Mutations in a nanobody designed against an actinomycete isochorismatase

Target, isochorismatase from Actinomycetes (possibly a single domain): MALTVQQIRKDVADVLGEDPADIPDDENLADYGLDSMRLMSLVERWRRDHGADISFVDLAERPAIEAWTPLLGAQE

Starting nanobody binder, numbered sequentially along the chain: QVQLVESGGGLVQVGGSLRLSCVVSGSVSSNYVMGWYRQAPGKRREMVADITPSGFALYAGSVKGRFTISRDNAKKTSYLQMNNVKPEDTGVYYCRLDSSGEYWGQGTQVTVSS

The two are predicted to dock like this:
């Protein structure tokens, strides 16, 4: 089952301790508290729970929800 | 108990280079992320870069392509190579270690002069 963009936003907000409404899709998530530990946590979660075929390096290239959406195959 | 000691801060001219070091002492697990954060006067502390135990790095957009983080696991040391520095890079740079807990160094001042 592919991730939805809404689930991506929720998971990102969860690891950052933020409200999903406060995180713009087009902003660098490092400005909102993303670090490598939180990014690895997302990679592990998305691989485990959704079978995502992605790596830390793929997501770190441009750490933004809008960049991640096509990489994760997300629908919305 | 874990201690982080930064060094290498100082005055650097616009366009110049500076290398920061952070040495970890004490007992930590083998799986820790090392990072660099900075804070300019009147601004919040912001992430600059961090690096996983395997050597994979994440960078803030404002420094990507200009700064390089690296680590030497045998020496328990992180390095931040700052190239082509700009006035907006001025601030106190803090080393952070993230493991089963969060640890911070005392900070080292970097001042970019024009």
């Amino acid at each position: 089952m592919a991730l939805t963009v809404q689930q991506i936003r929720k998971d990102v907000a969860d690891v950052l301790g933020e409200d999903p409404a406060d995180i713009p899709d087009d902003e660098n998530l490092a400005d909102y508290g993303l670090d490598s530990m939180r990014l690895m946590s997302l990679v592990e979660r998305w691989r485990r729970d959704h079978g995502a075929d992605i790596s830390f390096v793929d997501l770190a290239e441009r750490p933004a929800i809008e960049a991640w959406t096509p990489l994760l195959g997300a629908q919305e | 108990q874990v201690q982080l000691v930064e060094s290498g801060g100082g005055l650097v001219q616009v366009g110049g280079s500076l290398r920061l070091s952070c040495v970890v002492s004490g007992s930590v697990s083998s799986n820790y992320v090392m990072g660099w954060y900075r804070q300019a006067p009147g601004k919040r502390r912001e992430m600059v870069a961090d690096i996983t135990p395997s050597g994979f790095a994440l960078y803030a957009g404002s420094v990507k392509g200009r700064f390089t983080i690296s680590r030497d696991n045998a020496k328990k040391t992180s390095y931040l190579q700052m190239n082509n520095v700009k006035p907006e890079d001025t601030g106190v740079y803090y080393c952070r270690l993230d493991s089963s807990g969060e640890y911070w160094g005392q900070g080292t001042q970097v001042t970019v002069s024009s």

All structures and binding effects described here came from computational prediction, not from laboratory measurement.

In the p.Leu58Tyr mutant, predicted recognition of the target was far poorer than in the starting design, the first incumbent. Binder Leu58, in CDR2, had rested against target Leu34, Asp35, Ala60 and Pro63. The mutant could not be placed reliably, but this largely nonpolar site may have been ill suited to a bulky, hydroxyl-bearing ring.

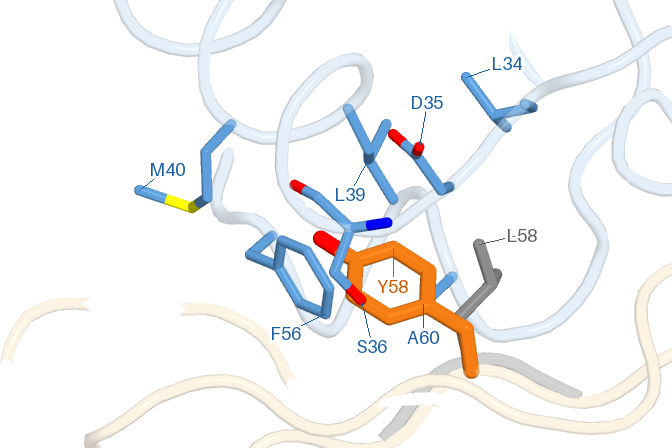
Binder p.Leu58Tyr overlaid on the incumbent's pose near target Leu34, Asp35 and Ala60, with the old side chain gray, the new one orange and target residues blue. The close-ups each come from a single predicted structure, whose polar contacts are dashed; a bond that most other predictions lack is treated as absent in the text.

After p.Asp50Gly/p.Ile51Leu/p.Leu58Phe/p.Asp98Asn, the binder was predicted to lose affinity relative to the incumbent. Binder Asp50, in CDR2, had hydrogen-bonded to both the side chain and the backbone of target Ser36, which a glycine could not do in the same way. Position 58 also grew larger. The binding mode became uncertain, and no one mutation could be held responsible.

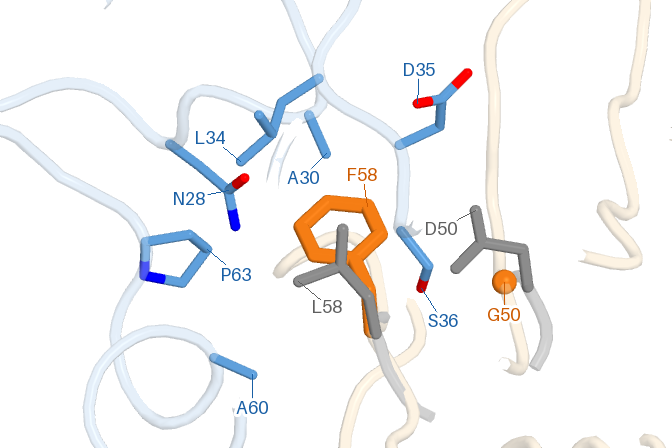
Binder p.Leu58Phe and p.Asp50Gly overlaid on the incumbent's pose near target Leu34, Asp35, Ser36 and Pro63.

The p.Asp50Arg mutant was modelled as a far looser binder than the incumbent. Binder Asp50 had lain near the like-charged target Asp35, so a positive residue might have seemed a natural partner, yet no dependable complex emerged. Arginine is much longer and donates hydrogen bonds where aspartate accepts them, so it probably could not preserve the pairing with target Ser36.

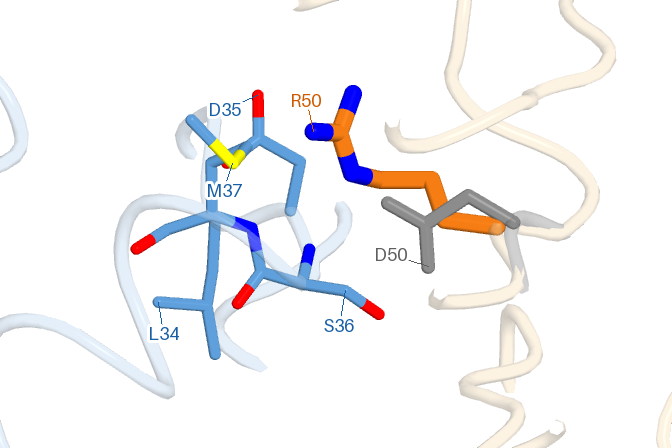
Binder p.Asp50Arg overlaid on the incumbent's pose beside target Asp35 and Ser36.

As a result of p.Ile51Arg, predicted affinity decreased. Binder Ile51 had only grazed target Ser36, and the mutant had no well-defined placement, so contacts did not explain the loss. This residue commonly faces the nanobody core, where a charge could unsettle CDR2.

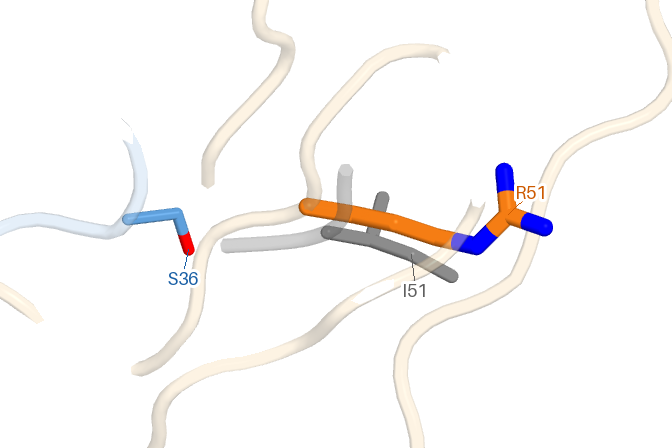
Binder p.Ile51Arg with target Ser36.

Following p.Asp50Val/p.Phe56Tyr/p.Ala57Thr/p.Tyr59Phe, the modelled complex showed severely impaired binding. Valine could not supply the hydrogen bonds from binder Asp50 to target Ser36. Binder Phe56 had lain against target Phe56 and Val57, whereas binder Ala57 and Tyr59 had been marginal contacts. The change at position 50 was a plausible cause, but it was not isolated, and the new geometry was unresolved.

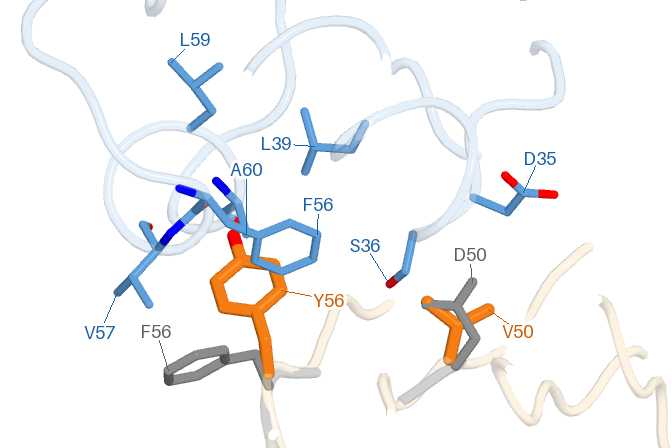
Binder p.Phe56Tyr and p.Asp50Val overlaid on the incumbent's pose near target Ser36, Phe56 and Val57.

If p.Phe56Ala/p.Ala57Val/p.Tyr59Trp/p.Asp98Leu were made, binding was expected to be compromised. Alanine at binder position 56 removed the ring that had covered target Phe56 and Val57, presumably giving up hydrophobic contact. Without a trustworthy complex, this could not be separated from the other mutations. The starting design remained the incumbent.

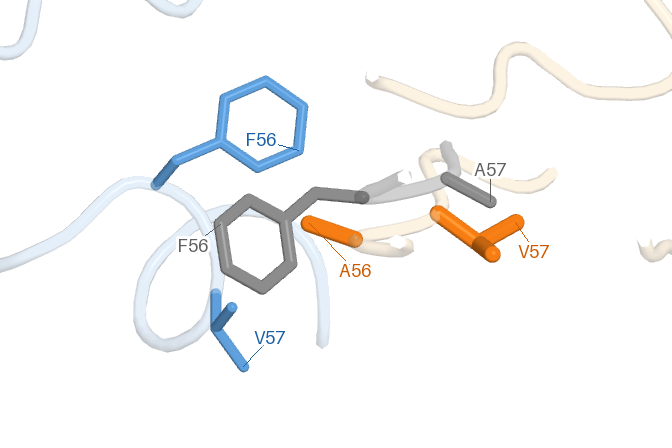
Binder p.Phe56Ala and p.Ala57Val with target Phe56 and Val57.

In the p.Asp98Leu mutant, predicted recognition was improved over the incumbent. Binder Asp98, in CDR3, had packed against target Met37 while sitting close to the negative target Asp35. Leucine kept the methionine contact without that repulsion, and binder Arg96 no longer lay near the like-charged target Arg38. Relief of unfavorable charge pairs was a likely explanation. This mutant became the incumbent.

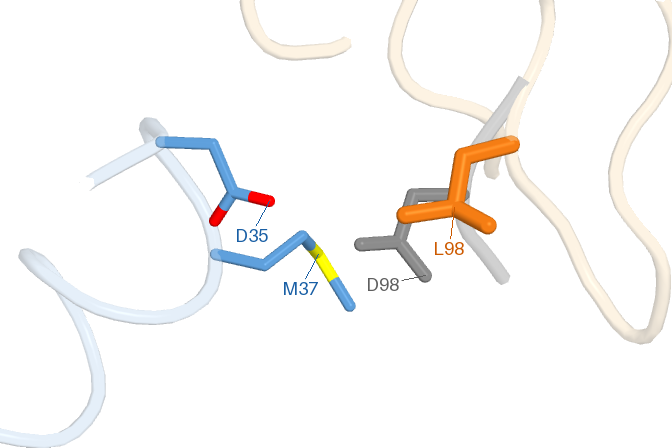
Binder p.Asp98Leu with target Asp35 and Met37.

After p.Thr52Ile, the binder showed a predicted gain in affinity over the incumbent. Binder Thr52, in CDR2, had met target Phe56 in the starting design, but in the incumbent it merely brushed target Ser36. Isoleucine packed against target Phe56, suggesting that a larger, wholly nonpolar branch suited this aromatic surface. The mutation was carried forward alongside Leu98.

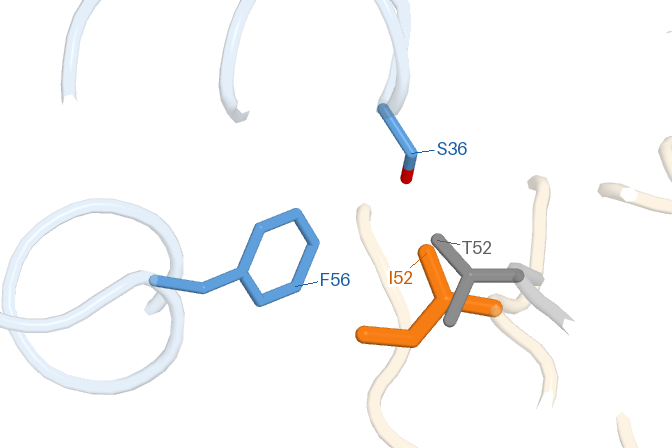
Binder p.Thr52Ile with target Ser36 and Phe56.

The p.Leu98Ser mutant was predicted to bind about as tightly as the incumbent. Serine made only glancing contact with target Met37, and binder framework residue Met47 lost its packing against target Ala30. That these losses cost so little suggested that the earlier gain at position 98 owed more to removing a negative charge than to adding a hydrophobic group. The incumbent kept Leu98.

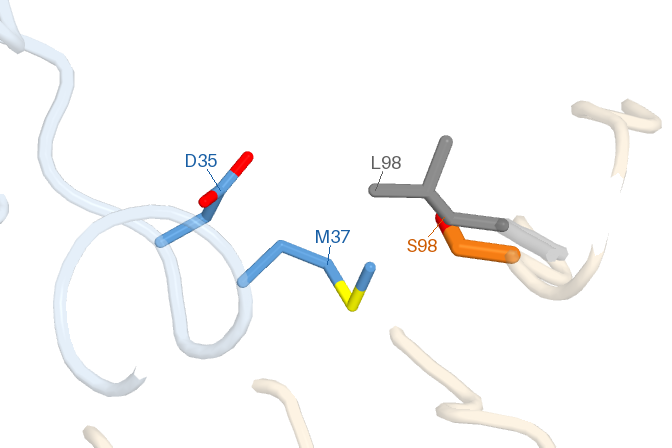
Binder p.Leu98Ser with target Asp35 and Met37.

As a result of p.Ser99Thr, computed affinity roughly held. Binder Ser99, in CDR3, had made no consistent contact, and threonine scarcely reached target Met37. An extra methyl group at the rim apparently added little, and it was not retained.

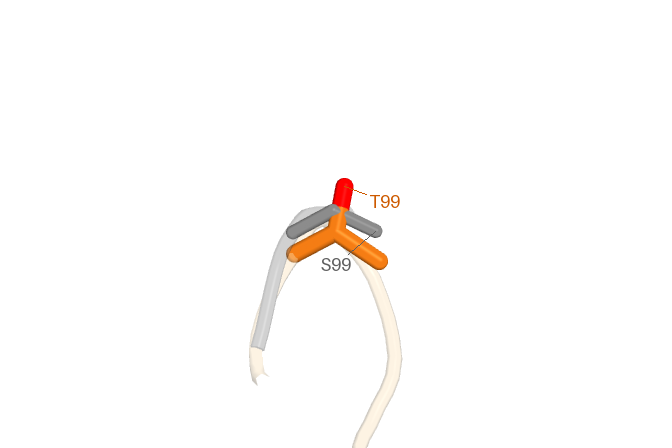
Binder p.Ser99Thr, with no target residue close enough to be drawn.

Following p.Val33Leu/p.Asp50Ser/p.Leu58Gln/p.Leu98Lys, the complex showed greatly impaired binding in the prediction. Binder Val33 and Leu98, both against target Met37, became larger and charged, respectively. Serine shortened the binder's reach toward target Ser36, and glutamine put a polar amide where Leu58 had met target Leu34, Ala60 and Pro63. No reliable arrangement was found, and any of these changes could have contributed.

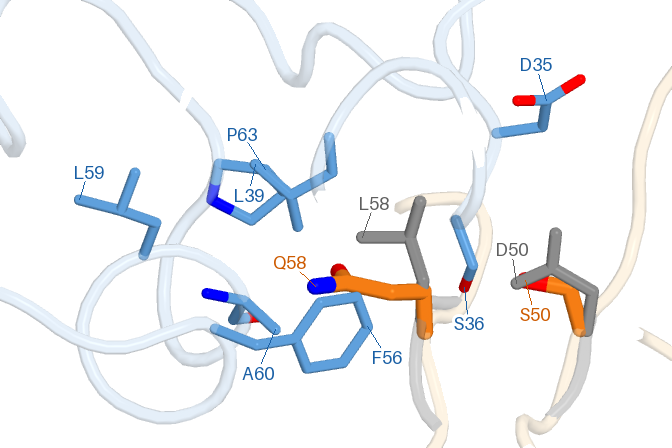
Binder p.Leu58Gln and p.Asp50Ser overlaid on the incumbent's pose near target Ser36, Ala60 and Pro63.

Were p.Asp50Thr/p.Phe56Ala/p.Leu58Val/p.Arg96Asn made, binding was expected to be badly compromised. The mutations removed the carboxylate that had engaged target Ser36, shrank two hydrophobic side chains in CDR2, and took away the charge with which binder Arg96, in CDR3, had formed a salt bridge to target Asp35. The mutant could not be positioned with confidence, and the individual costs remained unknown.

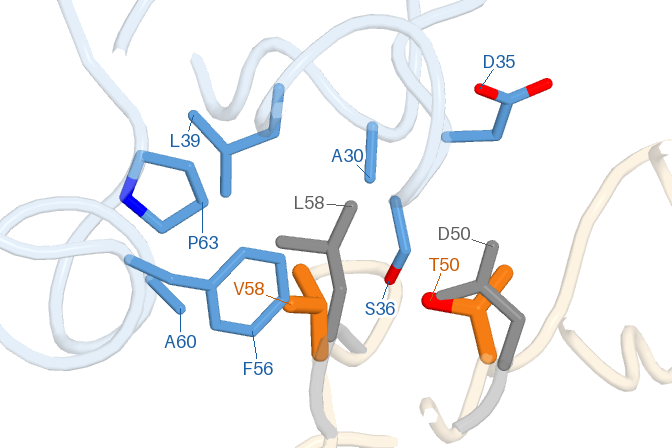
Binder p.Leu58Val and p.Asp50Thr overlaid on the incumbent's pose near target Asp35, Ser36, Ala60 and Pro63.

In the p.Val33Leu mutant, modelled recognition was poorer than in the incumbent. Leucine at this CDR1 position still packed against target Met37, as valine had. However, binder Ile52 lost contact with target Phe56, and the backbone hydrogen bond between binder Tyr59 and target Asn28 disappeared. The longer side chain may have preserved its own contact by nudging the rest of the interface out of register.

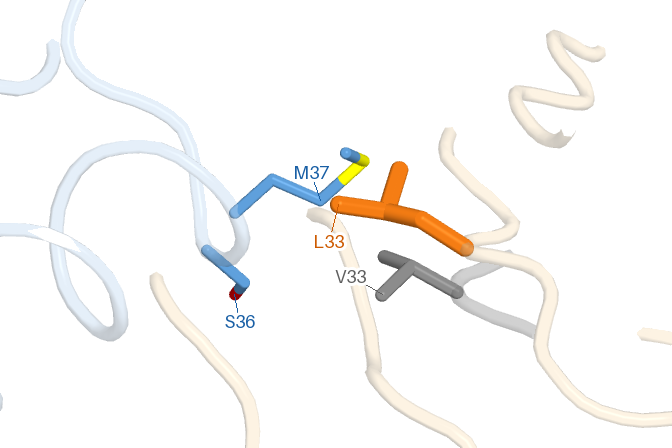
Binder p.Val33Leu with target Ser36 and Met37.

After p.Leu58Lys, the binder was predicted to suffer a large loss in affinity relative to the incumbent. The leucine's fit against target Leu34, Asp35, Ala60 and Pro63 gave way to no clear binding mode. Despite the nearby target Asp35, the site was mostly nonpolar, and burying a charged amine there was probably costly.

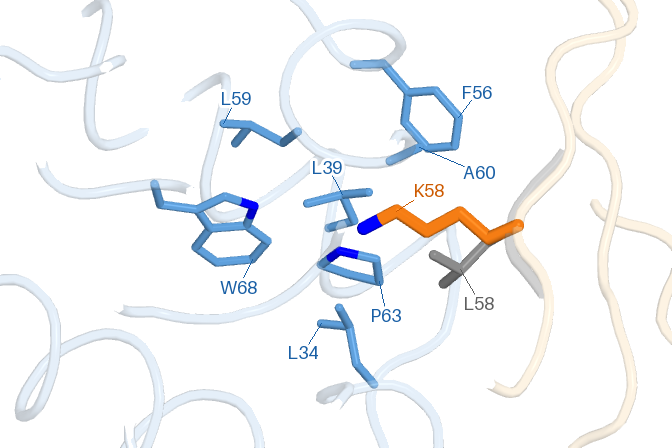
Binder p.Leu58Lys overlaid on the incumbent's pose near target Leu34, Leu39, Ala60 and Pro63.

The p.Ile52Pro/p.Leu58Phe/p.Tyr59Ala/p.Arg96Lys mutant was computed to be a much looser binder than the incumbent. Binder Phe58 kept the leucine's partners and also reached target Ala30 and Leu39, but other interactions deteriorated. Binder Pro52 lay against target Ser36 instead of Phe56, Ala59 lacked the backbone hydrogen bond to target Asn28, and Lys96 made only faint contact with target Asp35 in place of a salt bridge. Binder Met47 also left target Ala30. The loss could not be assigned to any one change.

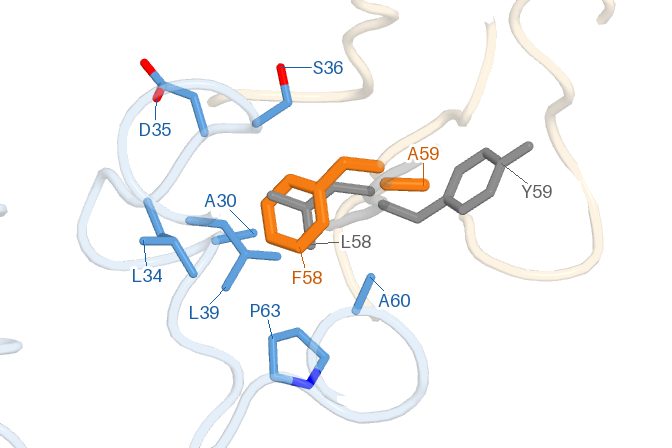
Binder p.Leu58Phe and p.Tyr59Ala with target Ala30, Leu34, Leu39, Ala60 and Pro63.

As a result of p.Asp50Ser/p.Leu58Phe/p.Arg96Trp/p.Leu98Pro, predicted affinity fell steeply. The binder lost the charged groups that had engaged target Ser36 and Asp35, gained bulk at position 58, and acquired a proline that could have constrained CDR3 beside target Met37. These remained possible causes only, since no credible complex was obtained.

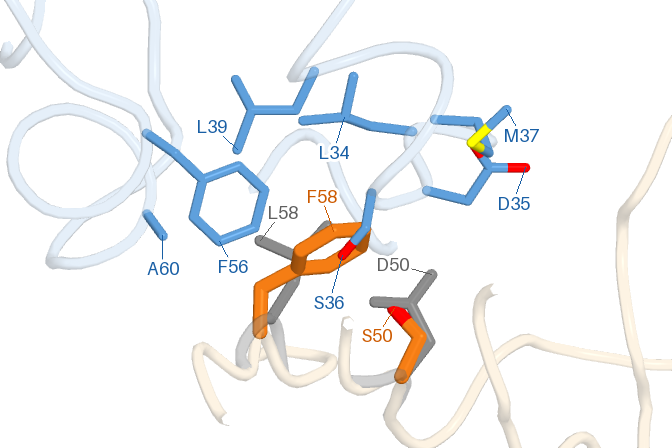
Binder p.Leu58Phe and p.Asp50Ser overlaid on the incumbent's pose near target Leu34, Asp35, Ser36 and Ala60.

Following p.Ser54Glu/p.Phe56Tyr/p.Leu98Ser/p.Glu102Asp, the modelled complex showed improved binding. Binder Tyr56 preserved the aromatic packing against target Phe56 and Val57, Ser98 only skimmed target Met37, and positions 54 and 102 made no lasting contact before or after. Binder framework residue Gly61 gained a backbone hydrogen bond to target Asp31, and binder Asp50 was no longer close in charge terms to target Asp35, although binder Met47 lost target Ala30. A small shift in seating may have underlain the gain. Since p.Leu98Ser alone had been about neutral, the other mutations or their combination were implicated, but none was isolated. All four entered the new incumbent.

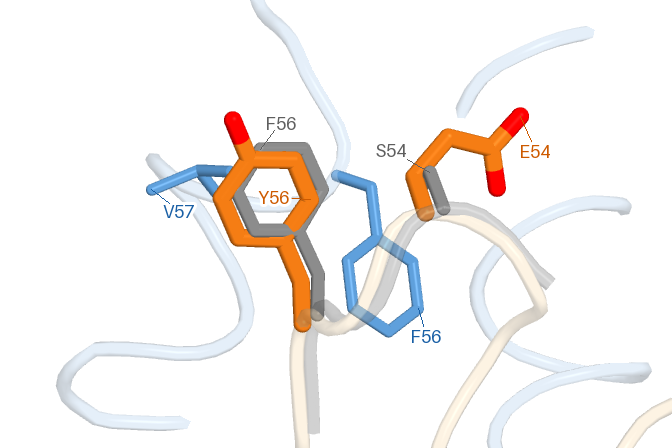
Binder p.Phe56Tyr and p.Ser54Glu with target Phe56 and Val57.

If p.Leu58Phe were made, binding was expected to be severely compromised. The ring added target Ala30 and Leu39 to the leucine's contacts, but the backbone hydrogen bonds from binder Tyr59 to target Asn28 and from binder Gly61 to target Asp31 were both lost. The larger side chain probably held the adjoining backbone away from the target, so that broader packing came at the expense of overall fit. Leu58 was kept.

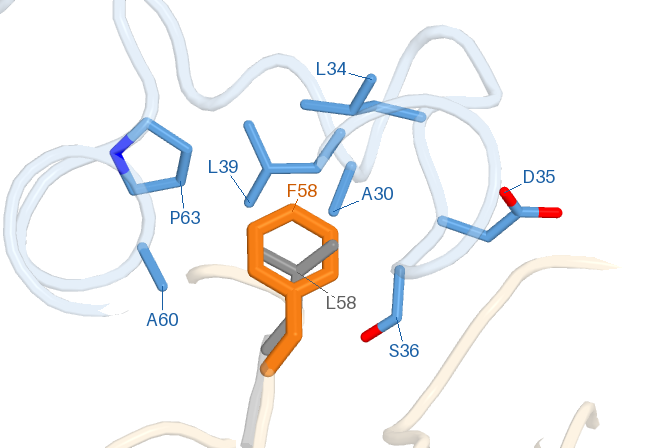
Binder p.Leu58Phe with target Ala30, Leu34, Leu39, Ala60 and Pro63.

The best design overall carried p.Thr52Ile/p.Ser54Glu/p.Phe56Tyr/p.Asp98Ser/p.Glu102Asp relative to the starting nanobody. It was predicted to bind far better than the start, with a confidently modelled interface.

Final binder: QVQLVESGGGLVQVGGSLRLSCVVSGSVSSNYVMGWYRQAPGKRREMVADIIPEGYALYAGSVKGRFTISRDNAKKTSYLQMNNVKPEDTGVYYCRLSSSGDYWGQGTQVTVSS

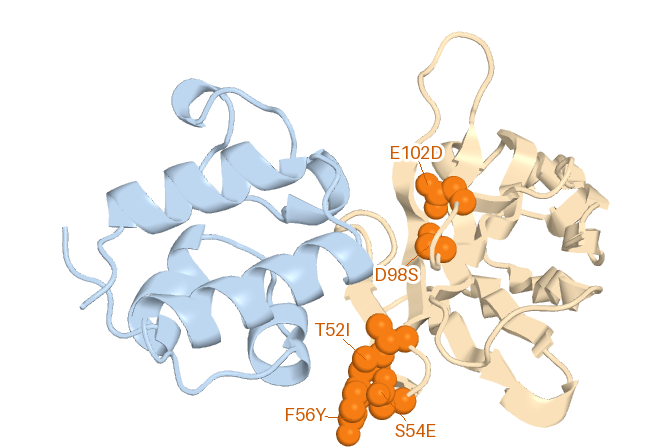
The whole final complex, with the target pale blue, the binder pale orange and the side chains that differ from the start shown as orange spheres.

Taken together, the predictions favored a closely fitted interface led by CDR2. Leucine was preferred at binder position 58, against target Leu34, Asp35, Ala60 and Pro63, where phenylalanine, tyrosine and lysine each caused a large predicted loss. Target Phe56 was best served by the nonpolar binder Ile52 and an aromatic ring at position 56, which also covered target Val57. Target Met37 suited the compact binder Val33 better than leucine.

The favored polar contacts were binder Asp50 with target Ser36 and binder Arg96 with target Asp35. Every mutant that replaced either fared worse, although Arg96 was never changed alone. Backbone hydrogen bonds from binder Tyr59, Gly61 and Lys64 to target Asn28, Asp31 and Glu61, respectively, completed the interface. At binder position 98, uncharged leucine or serine served about equally well. The predictions argued against aspartate there, against arginine at positions 50 and 51, and against added bulk at positions 33 and 58, even where it brought more of the target into contact.